# Fitting a nanobody to carboxymethylenebutenolidase

A protein surface that mixes aromatic rings with charged groups poses two problems at once. A binder has to cover the rings closely enough to exclude water, and it has to leave each nearby charge either solvated or paired. The site considered here, on a bacterial carboxymethylenebutenolidase, is such a surface, and the binder is a nanobody of 122 residues. All structures and all shifts in binding described here come from prediction, not measurement.

Target sequence: MVSFHGLLHSPENVSVVKPIRTKILALHGYEDPMVPVSQVTAFENEMTNAHADWQVHVYGNTKHAFTNPQANDPNLGTVYNNVADKRSWVTMKSFFEEIFKT

Starting nanobody: QVQLVETGGGLVQAGGSLRLSCAASGNSSSFILMGWYRQAPGKQRELVAAIYNRGDTKYADSVQGRFTISRDNAKNAVYLQMNSLTPEDTAVYFCNAYPMLDSMRIILEPYWGQGTQVTVSS

Backbone model:
Amino acid sequence: MVSFHGLLHSPENVSVVKPIRTKILALHGYEDPMVPVSQVTAFENEMTNAHADWQVHVYGNTKHAFTNPQANDPNLGTVYNNVADKRSWVTMKSFFEEIFKT
Amino acid sequence: QVQLVETGGGLVQAGGSLRLSCAASGNSSSFILMGWYRQAPGKQRELVAAIYNRGDTKYADSVQGRFTISRDNAKNAVYLQMNSLTPEDTAVYFCNAYPMLDSMRIILEPYWGQGTQVTVSS
């Protein structure tokens, strides 16, 4: 799974941790108001406990919806960031390069 | 469920050209990445070409300059133009597609087509 500015939630109703067999790439804006730092840490712990192959990439000065050129609502915290959009795209392509070789 | 259907395979003489098409049907999602793979008898399936929804492309070294991948996002279709074919291009060609769950999440379990035979005679 690749996640661009995702909410990084697990279902709260899940009481049983299952192994995650897919590779995980999360592309996260540091200032995303929808995802507090504690929630990123909880996601990382969940992925570790599920024995997932996981990565979290964090972009400084970057909010929610940073890949959407039409995002322009600083009060909601949805703001396009051209640099983070380009960097996250390159990182996603590099992640698929690993999949292509297998 | 999404179904991928390849068309355009067949028999062609060396030096010839062929165009493969693959279209998704069913309750189709948007696809971040669509591609063509091939498998010759006794060999592993290998990447031939892939194309992202923004148009970025990837080619295997063995086909670079001879093959061209393209896509039509509105039709959820991917195409492979194959030029200067050699007998070494003989294989079953499969398309695949990686679905997006939503605008933010990509599933790494792609849909696969059933394959189309390409045979290049000398």

Residues are numbered sequentially along each chain, not by an antibody scheme. The nanobody's CDR1 and CDR2 loops face a target helix carrying W89, M92, K93, F96 and F100, while CDR3 reaches the target's N-terminus. Every change is made in the binder, and each variant is compared with the best design so far, called the working design.

## The N-terminal contact and the helix face

The first variant is M104F, in CDR3. The methionine rests on target H5 and forms a backbone hydrogen bond with target F4. Think of M104F as neutral for predicted binding. The phenylalanine keeps both interactions and adds side-chain contact with F4, which apparently offers little. M104 stays.

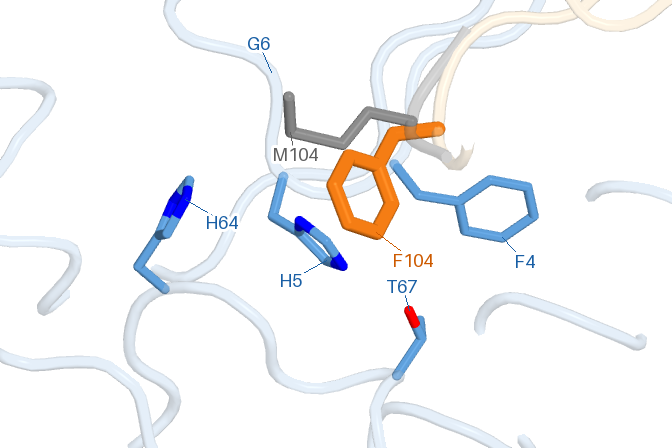
M104F near target F4 and H5, with the old side chain gray, the new one orange and target residues blue. These views use one predicted model apiece and draw its polar contacts as dashes; the description keeps to bonds found in a majority of the models.

L33S + Y52K alters CDR1 and CDR2 together. Binder L33 lies against target F96 and F100, and binder Y52 spans target W89, M92, K93 and F96. In summary, the pair is a large predicted setback. No reliable pose emerges, so there are no new contacts to read. Polar groups probably cover this nonpolar patch poorly, but the blame cannot be divided.

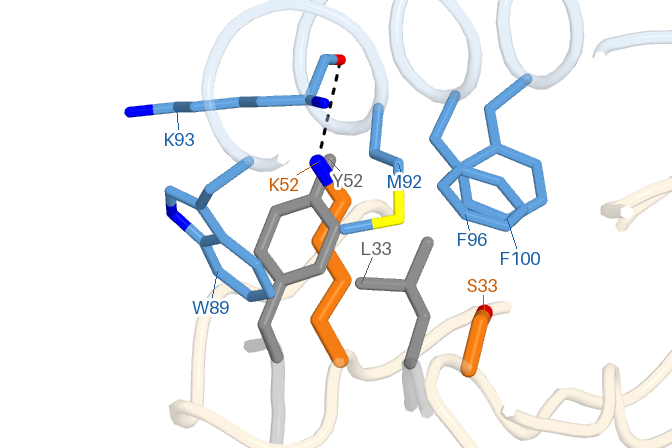
L33S + Y52K with target W89, M92, K93, F96 and F100.

Y52R replaces only the tyrosine that spans the target helix from W89 to F96. Relative to the working design, it is predicted to bind far worse. Again the pose is uncertain. Arginine has a flat end, but it likely cannot stand in for an aromatic ring here, and it would bring positive charge near target K93.

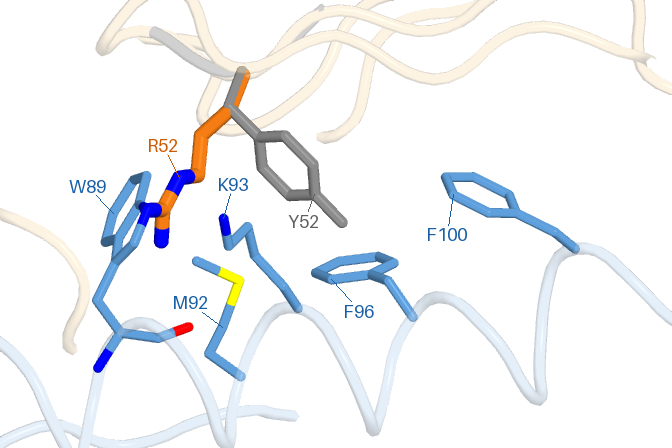
Y52R laid onto the earlier design's pose, near target W89, M92, K93 and F96.

Y52S exchanges the same helix-spanning ring for a small, uncharged side chain. Think of it as a large downgrade to predicted binding. Serine reaches only target W89, and the pose shifts. Binder D56 loses its salt bridge to target K93, and binder M104 its hydrogen bond to target F4. Since serine adds no charge, the missing ring is the likeliest common cause at this position.

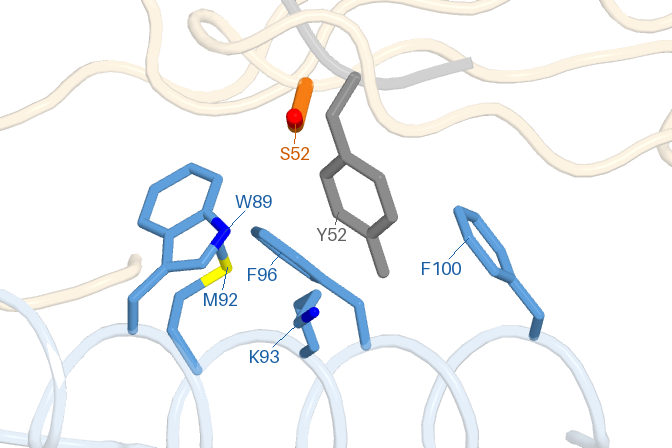
Y52S with target W89, M92, K93 and F96.

## CDR1 and the target's phenylalanines

F31L changes a CDR1 residue that has no consistent contact with the target. The summary for F31L is a predicted improvement. Leucine makes no lasting contact either, but in CDR3, M100 now meets target F4 and I107 meets target M1. The effect may pass through loop conformation, although the contacts do not show how. F31L joins the working design.

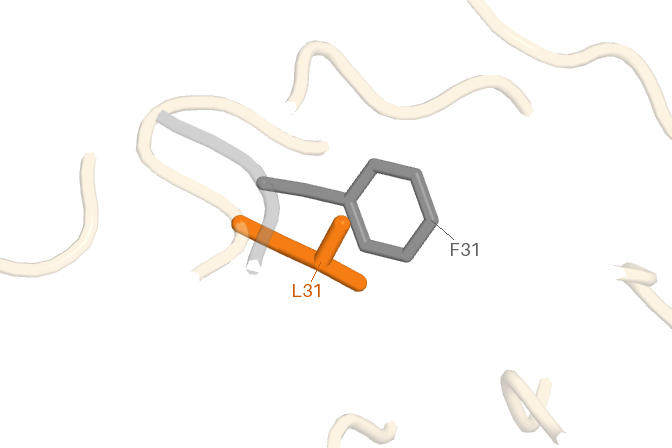
F31L, with no target residue close enough to be drawn.

L33I + R54L changes the leucine on target F96 and F100, along with a CDR2 arginine that lies on target W89 and pairs with target D85. Relative to the working design, the pair is expected to bind far worse. Isoleucine still touches both phenylalanines and leucine still touches W89, but the salt bridge is gone. The pose moves, and binder D56 loses its hydrogen bond to W89. This variant alone cannot separate altered branching from lost charge.

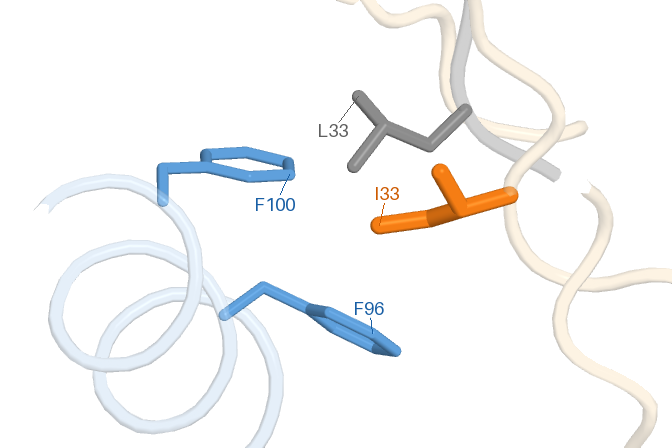
L33I against target F96 and F100.

I32V + Y52I trims the CDR1 isoleucine that touches target W89 and replaces the tyrosine spanning the helix. Think of the pair as a downgrade to predicted binding. In a shifted pose, valine sits on target M92 and F96, while the new isoleucine holds only W89 and K93. Binder M104 gives up its hydrogen bond to target F4 and finds target V35, V40 and F43. The result fits a need for the ring at 52, though I32V may contribute.

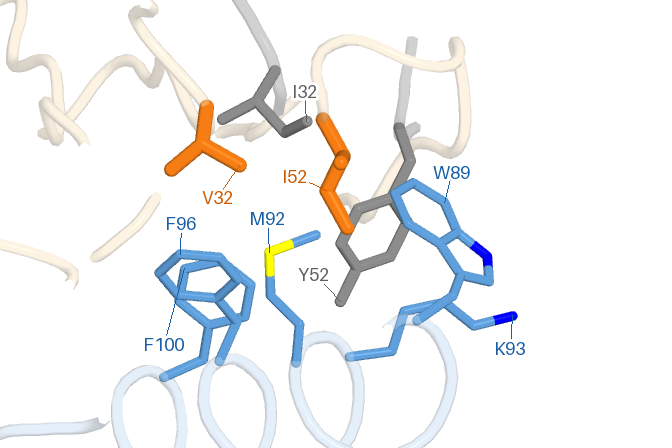
I32V + Y52I near target W89, M92, K93 and F96.

Y98I + M100L changes two CDR3 residues, the tyrosine on target F96 and the methionine on target F4. In summary, this is a large predicted setback. Isoleucine touches target F100 instead, and the leucine finds no stable partner. Binder L33, L47 and A50 all lose F100. Uncovering that ring plausibly explains the loss, but neither change is isolated.

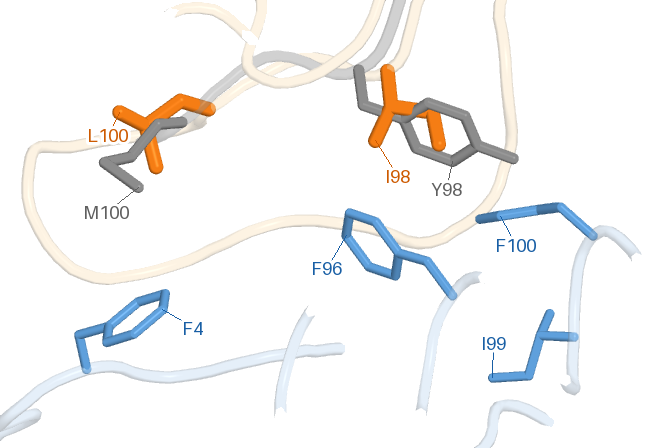
Y98I + M100L with target F4, F96, I99 and F100.

L33F puts a ring in place of the leucine that meets target F96 and F100. Relative to the working design, it is predicted to bind far worse. Phenylalanine keeps only F96. Binder A50 also loses target F100, and binder K58 loses its salt bridge to target E97. The space seems to demand a particular shape, so a larger hydrophobe can end up covering less.

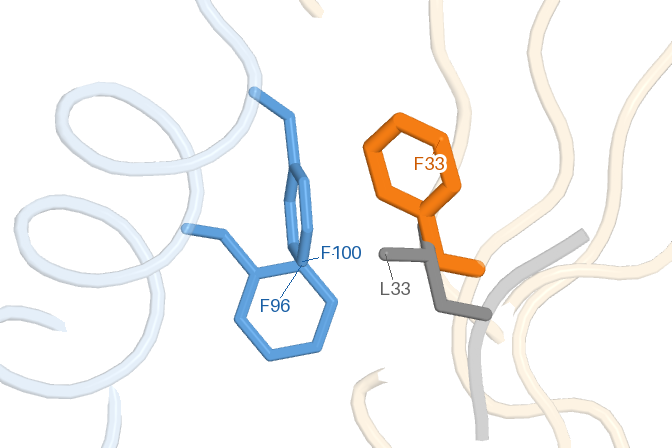
L33F beside target F96 and F100.

## The helix from target D85 to F100

R54W replaces the arginine that pairs with target D85 and rests on target W89. Think of R54W as a downgrade to predicted binding. Tryptophan touches target W89, M92 and K93, but the salt bridge disappears, the pose shifts, and binder Y52 loses W89 and M92. The bulky ring appears to compete for surface that the tyrosine already covers.

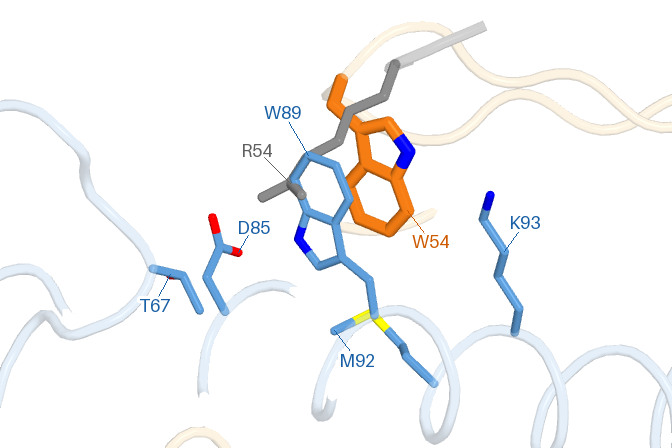
R54W near target D85, W89, M92 and K93.

L33M + Y52D revisits the leucine on target F96 and F100 and the tyrosine across the helix. The summary for this pair is a large predicted setback. Methionine keeps both phenylalanines, and aspartate touches target W89 and forms a salt bridge with target K93. However, position 52 no longer reaches M92 or F96, and in the shifted pose binder D56 loses its hydrogen bond to W89. A new ion pair apparently cannot repay the lost packing.

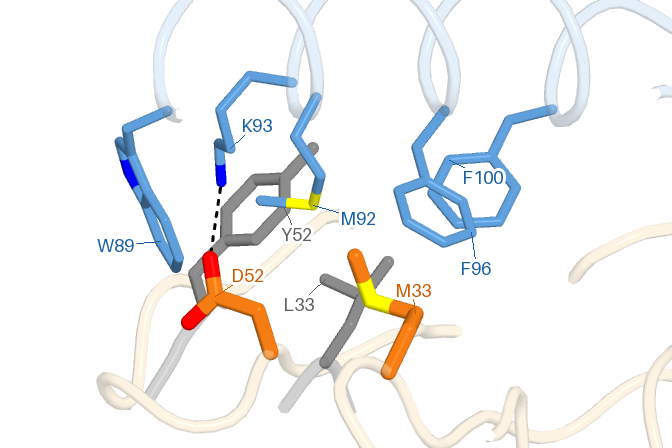
L33M + Y52D with target W89, M92, K93, F96 and F100.

R54L now appears alone, removing the arginine that contacts target D85 and W89. Relative to the working design, it is expected to bind about the same. Leucine stays on W89, and as the pose adjusts, binder I32 moves onto target M92 and F96. The D85 salt bridge therefore seems dispensable, which points to bulk as the trouble with tryptophan. It also implicates L33I, alone or in combination, in the earlier loss with L33I + R54L. R54 is retained.

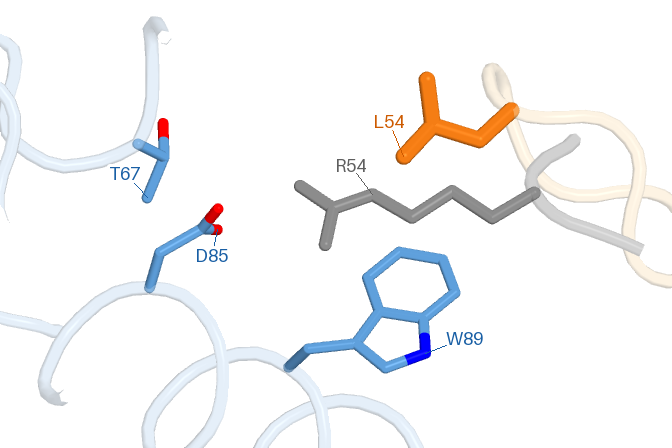
R54L near target T67, D85 and W89.

L33M alone substitutes a flexible, unbranched chain for the leucine on target F96 and F100. Think of it as a downgrade to predicted binding. Both contacts persist, but binder M100 loses target F4 and binder I107 loses target M1. Leucine's exact shape may help seat the whole nanobody. The loss is smaller than with L33M + Y52D, suggesting that the aspartate adds its own cost.

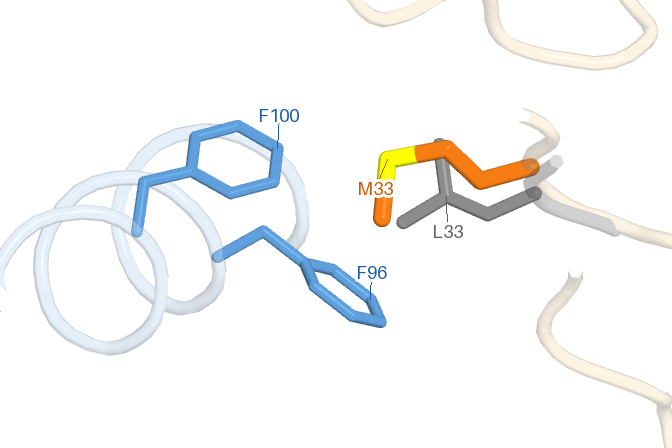
L33M against target F96 and F100.

## CDR3 and the surfaces beside the helix

R105L + L108G changes two CDR3 residues. The arginine touches target M1, and the leucine contacts target M1, K23, F95, F96 and I99. In summary, the pair is a predicted improvement. The pose shifts, and L105 settles against target L27 and F66, forming a backbone hydrogen bond with L27. Binder I107 forms another with target L25, while G108 only grazes the target. Binder I32 moves from target W89 to M92 and F96.

Target L25 and L27 lie in a strand, so CDR3 appears to be pairing with it. Glycine may supply the room and flexibility, and leucine a nonpolar anchor, but their contributions are not separated. Both changes enter the working design.

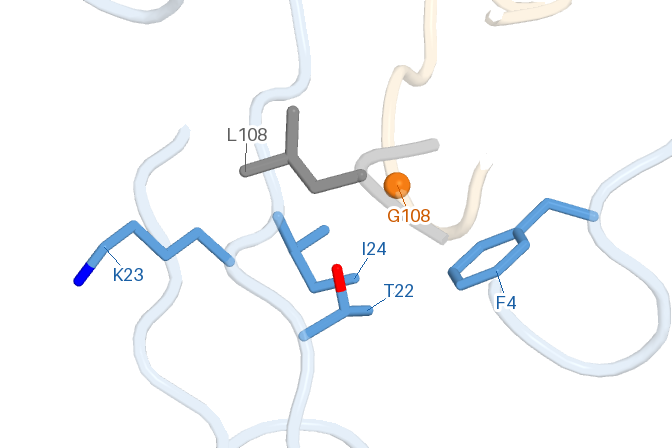
L108G near target F4, T22, K23 and I24, with the old binder laid onto the new pose.

S103P replaces a CDR3 serine that only brushes target D32, V35 and H64. Relative to the working design, it is predicted to bind better. Proline fits against M34 and V35 in a target loop. Its ring offers nonpolar surface and restricts the backbone, which may lower the cost of ordering CDR3. S103P is carried forward.

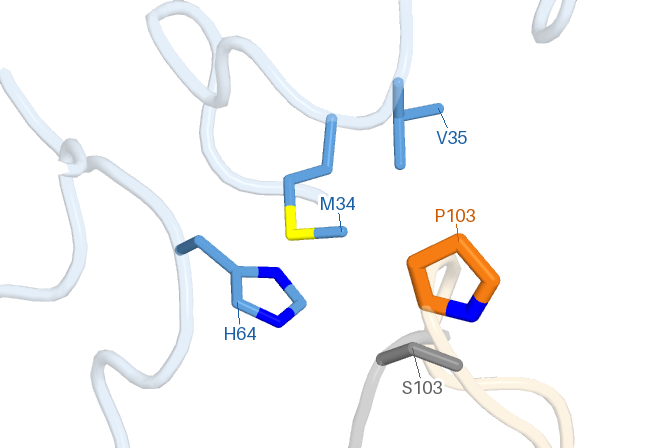
S103P beside target M34, V35 and H64.

Y98N puts a small amide in place of the tyrosine on target F96. Think of Y98N as neutral for predicted binding. Asparagine still touches F96, so in this pose the contact does not seem to require a ring, unlike the contact made by binder Y52. Y98 stays.

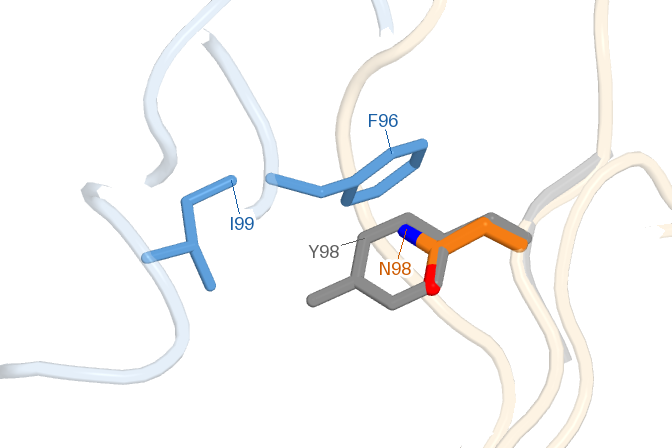
Y98N near target F96 and I99.

I32A shortens the CDR1 residue that now lies on target M92 and F96. The summary for I32A is a neutral change in predicted binding. Alanine keeps both contacts, while binder D56 trades packing on target K93 for packing on W89. The outer atoms of isoleucine probably contribute little, and the working design is unchanged.

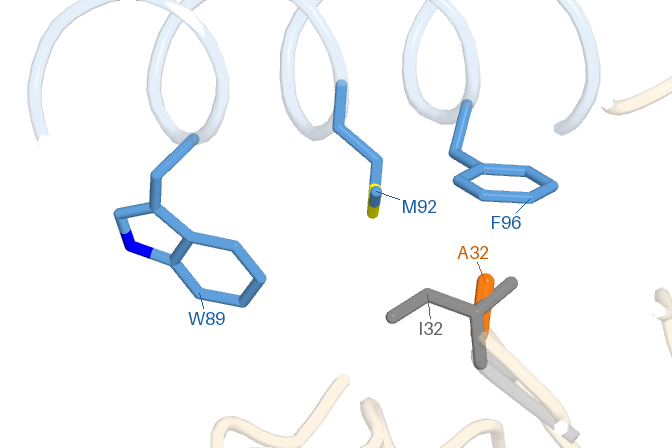
I32A with target W89, M92 and F96.

Y98K + I107L changes the tyrosine on target F96 and the isoleucine that bonds to the backbone of target L25 and lies on target M92, F95 and F96. Relative to the working design, the pair is expected to bind far worse. Lysine still touches F96, and leucine keeps all of isoleucine's contacts and adds packing on L25, so the contacts do not explain the loss. A charge beside F96 may be costly, or a strand-like backbone may prefer β-branched isoleucine. Neither change is tested alone.

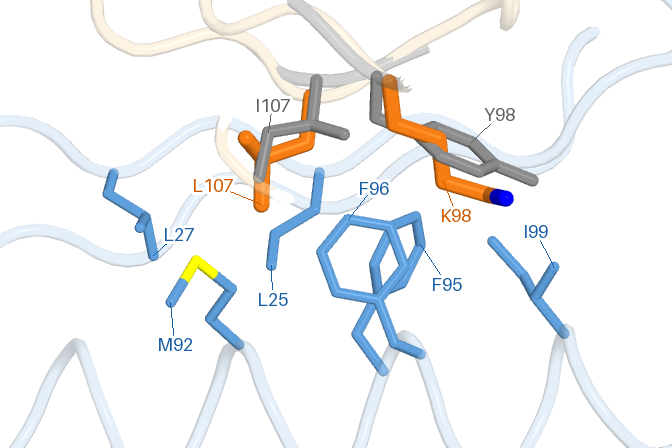
Y98K + I107L near target L25, M92, F95 and F96.

## The whole interface

The best design carries F31L + S103P + R105L + L108G. It is predicted to bind far better than the starting nanobody, and its interface is modelled with confidence.

Final nanobody: QVQLVETGGGLVQAGGSLRLSCAASGNSSSLILMGWYRQAPGKQRELVAAIYNRGDTKYADSVQGRFTISRDNAKNAVYLQMNSLTPEDTAVYFCNAYPMLDPMLIIGEPYWGQGTQVTVSS

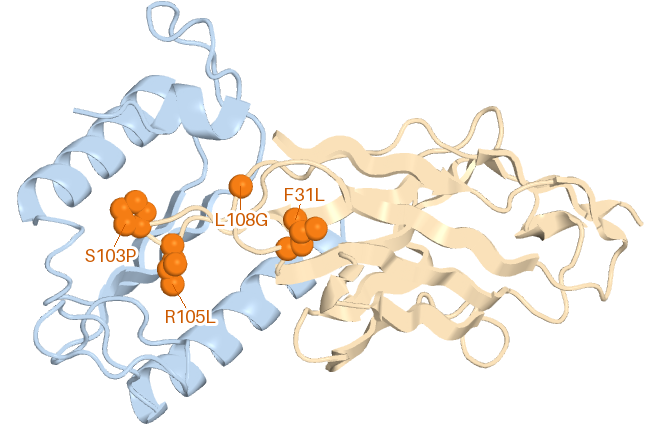
The final complex, with the target pale blue, the binder pale orange and side chains that differ from the start as orange spheres.

The predictions favor close nonpolar coverage of the target helix. Binder position 52 does best as tyrosine, lying across target W89, K93 and F96, and position 33 as leucine, fitted to target F96 and F100. Binder L47 and A50 also cover F100. Around them, binder R54, D56 and K58 pair with target D85, K93 and E97, although the first of these pairs appears optional.

In CDR3, the predictions favor proline at 103 against target M34 and V35, and leucine at 105 together with glycine at 108. In that arrangement, binder L105 and I107 make backbone hydrogen bonds to target L27 and L25, and I107 covers target M92, F95 and F96. Away from the contact surface, leucine is preferred to phenylalanine at binder position 31.

Binder position 32 tolerates alanine and position 98 asparagine, with no predicted gain. The changes to avoid are removing the ring at 52, reshaping the leucine at 33 even with another hydrophobe, placing tryptophan at 54, and making the paired changes Y98I + M100L or Y98K + I107L.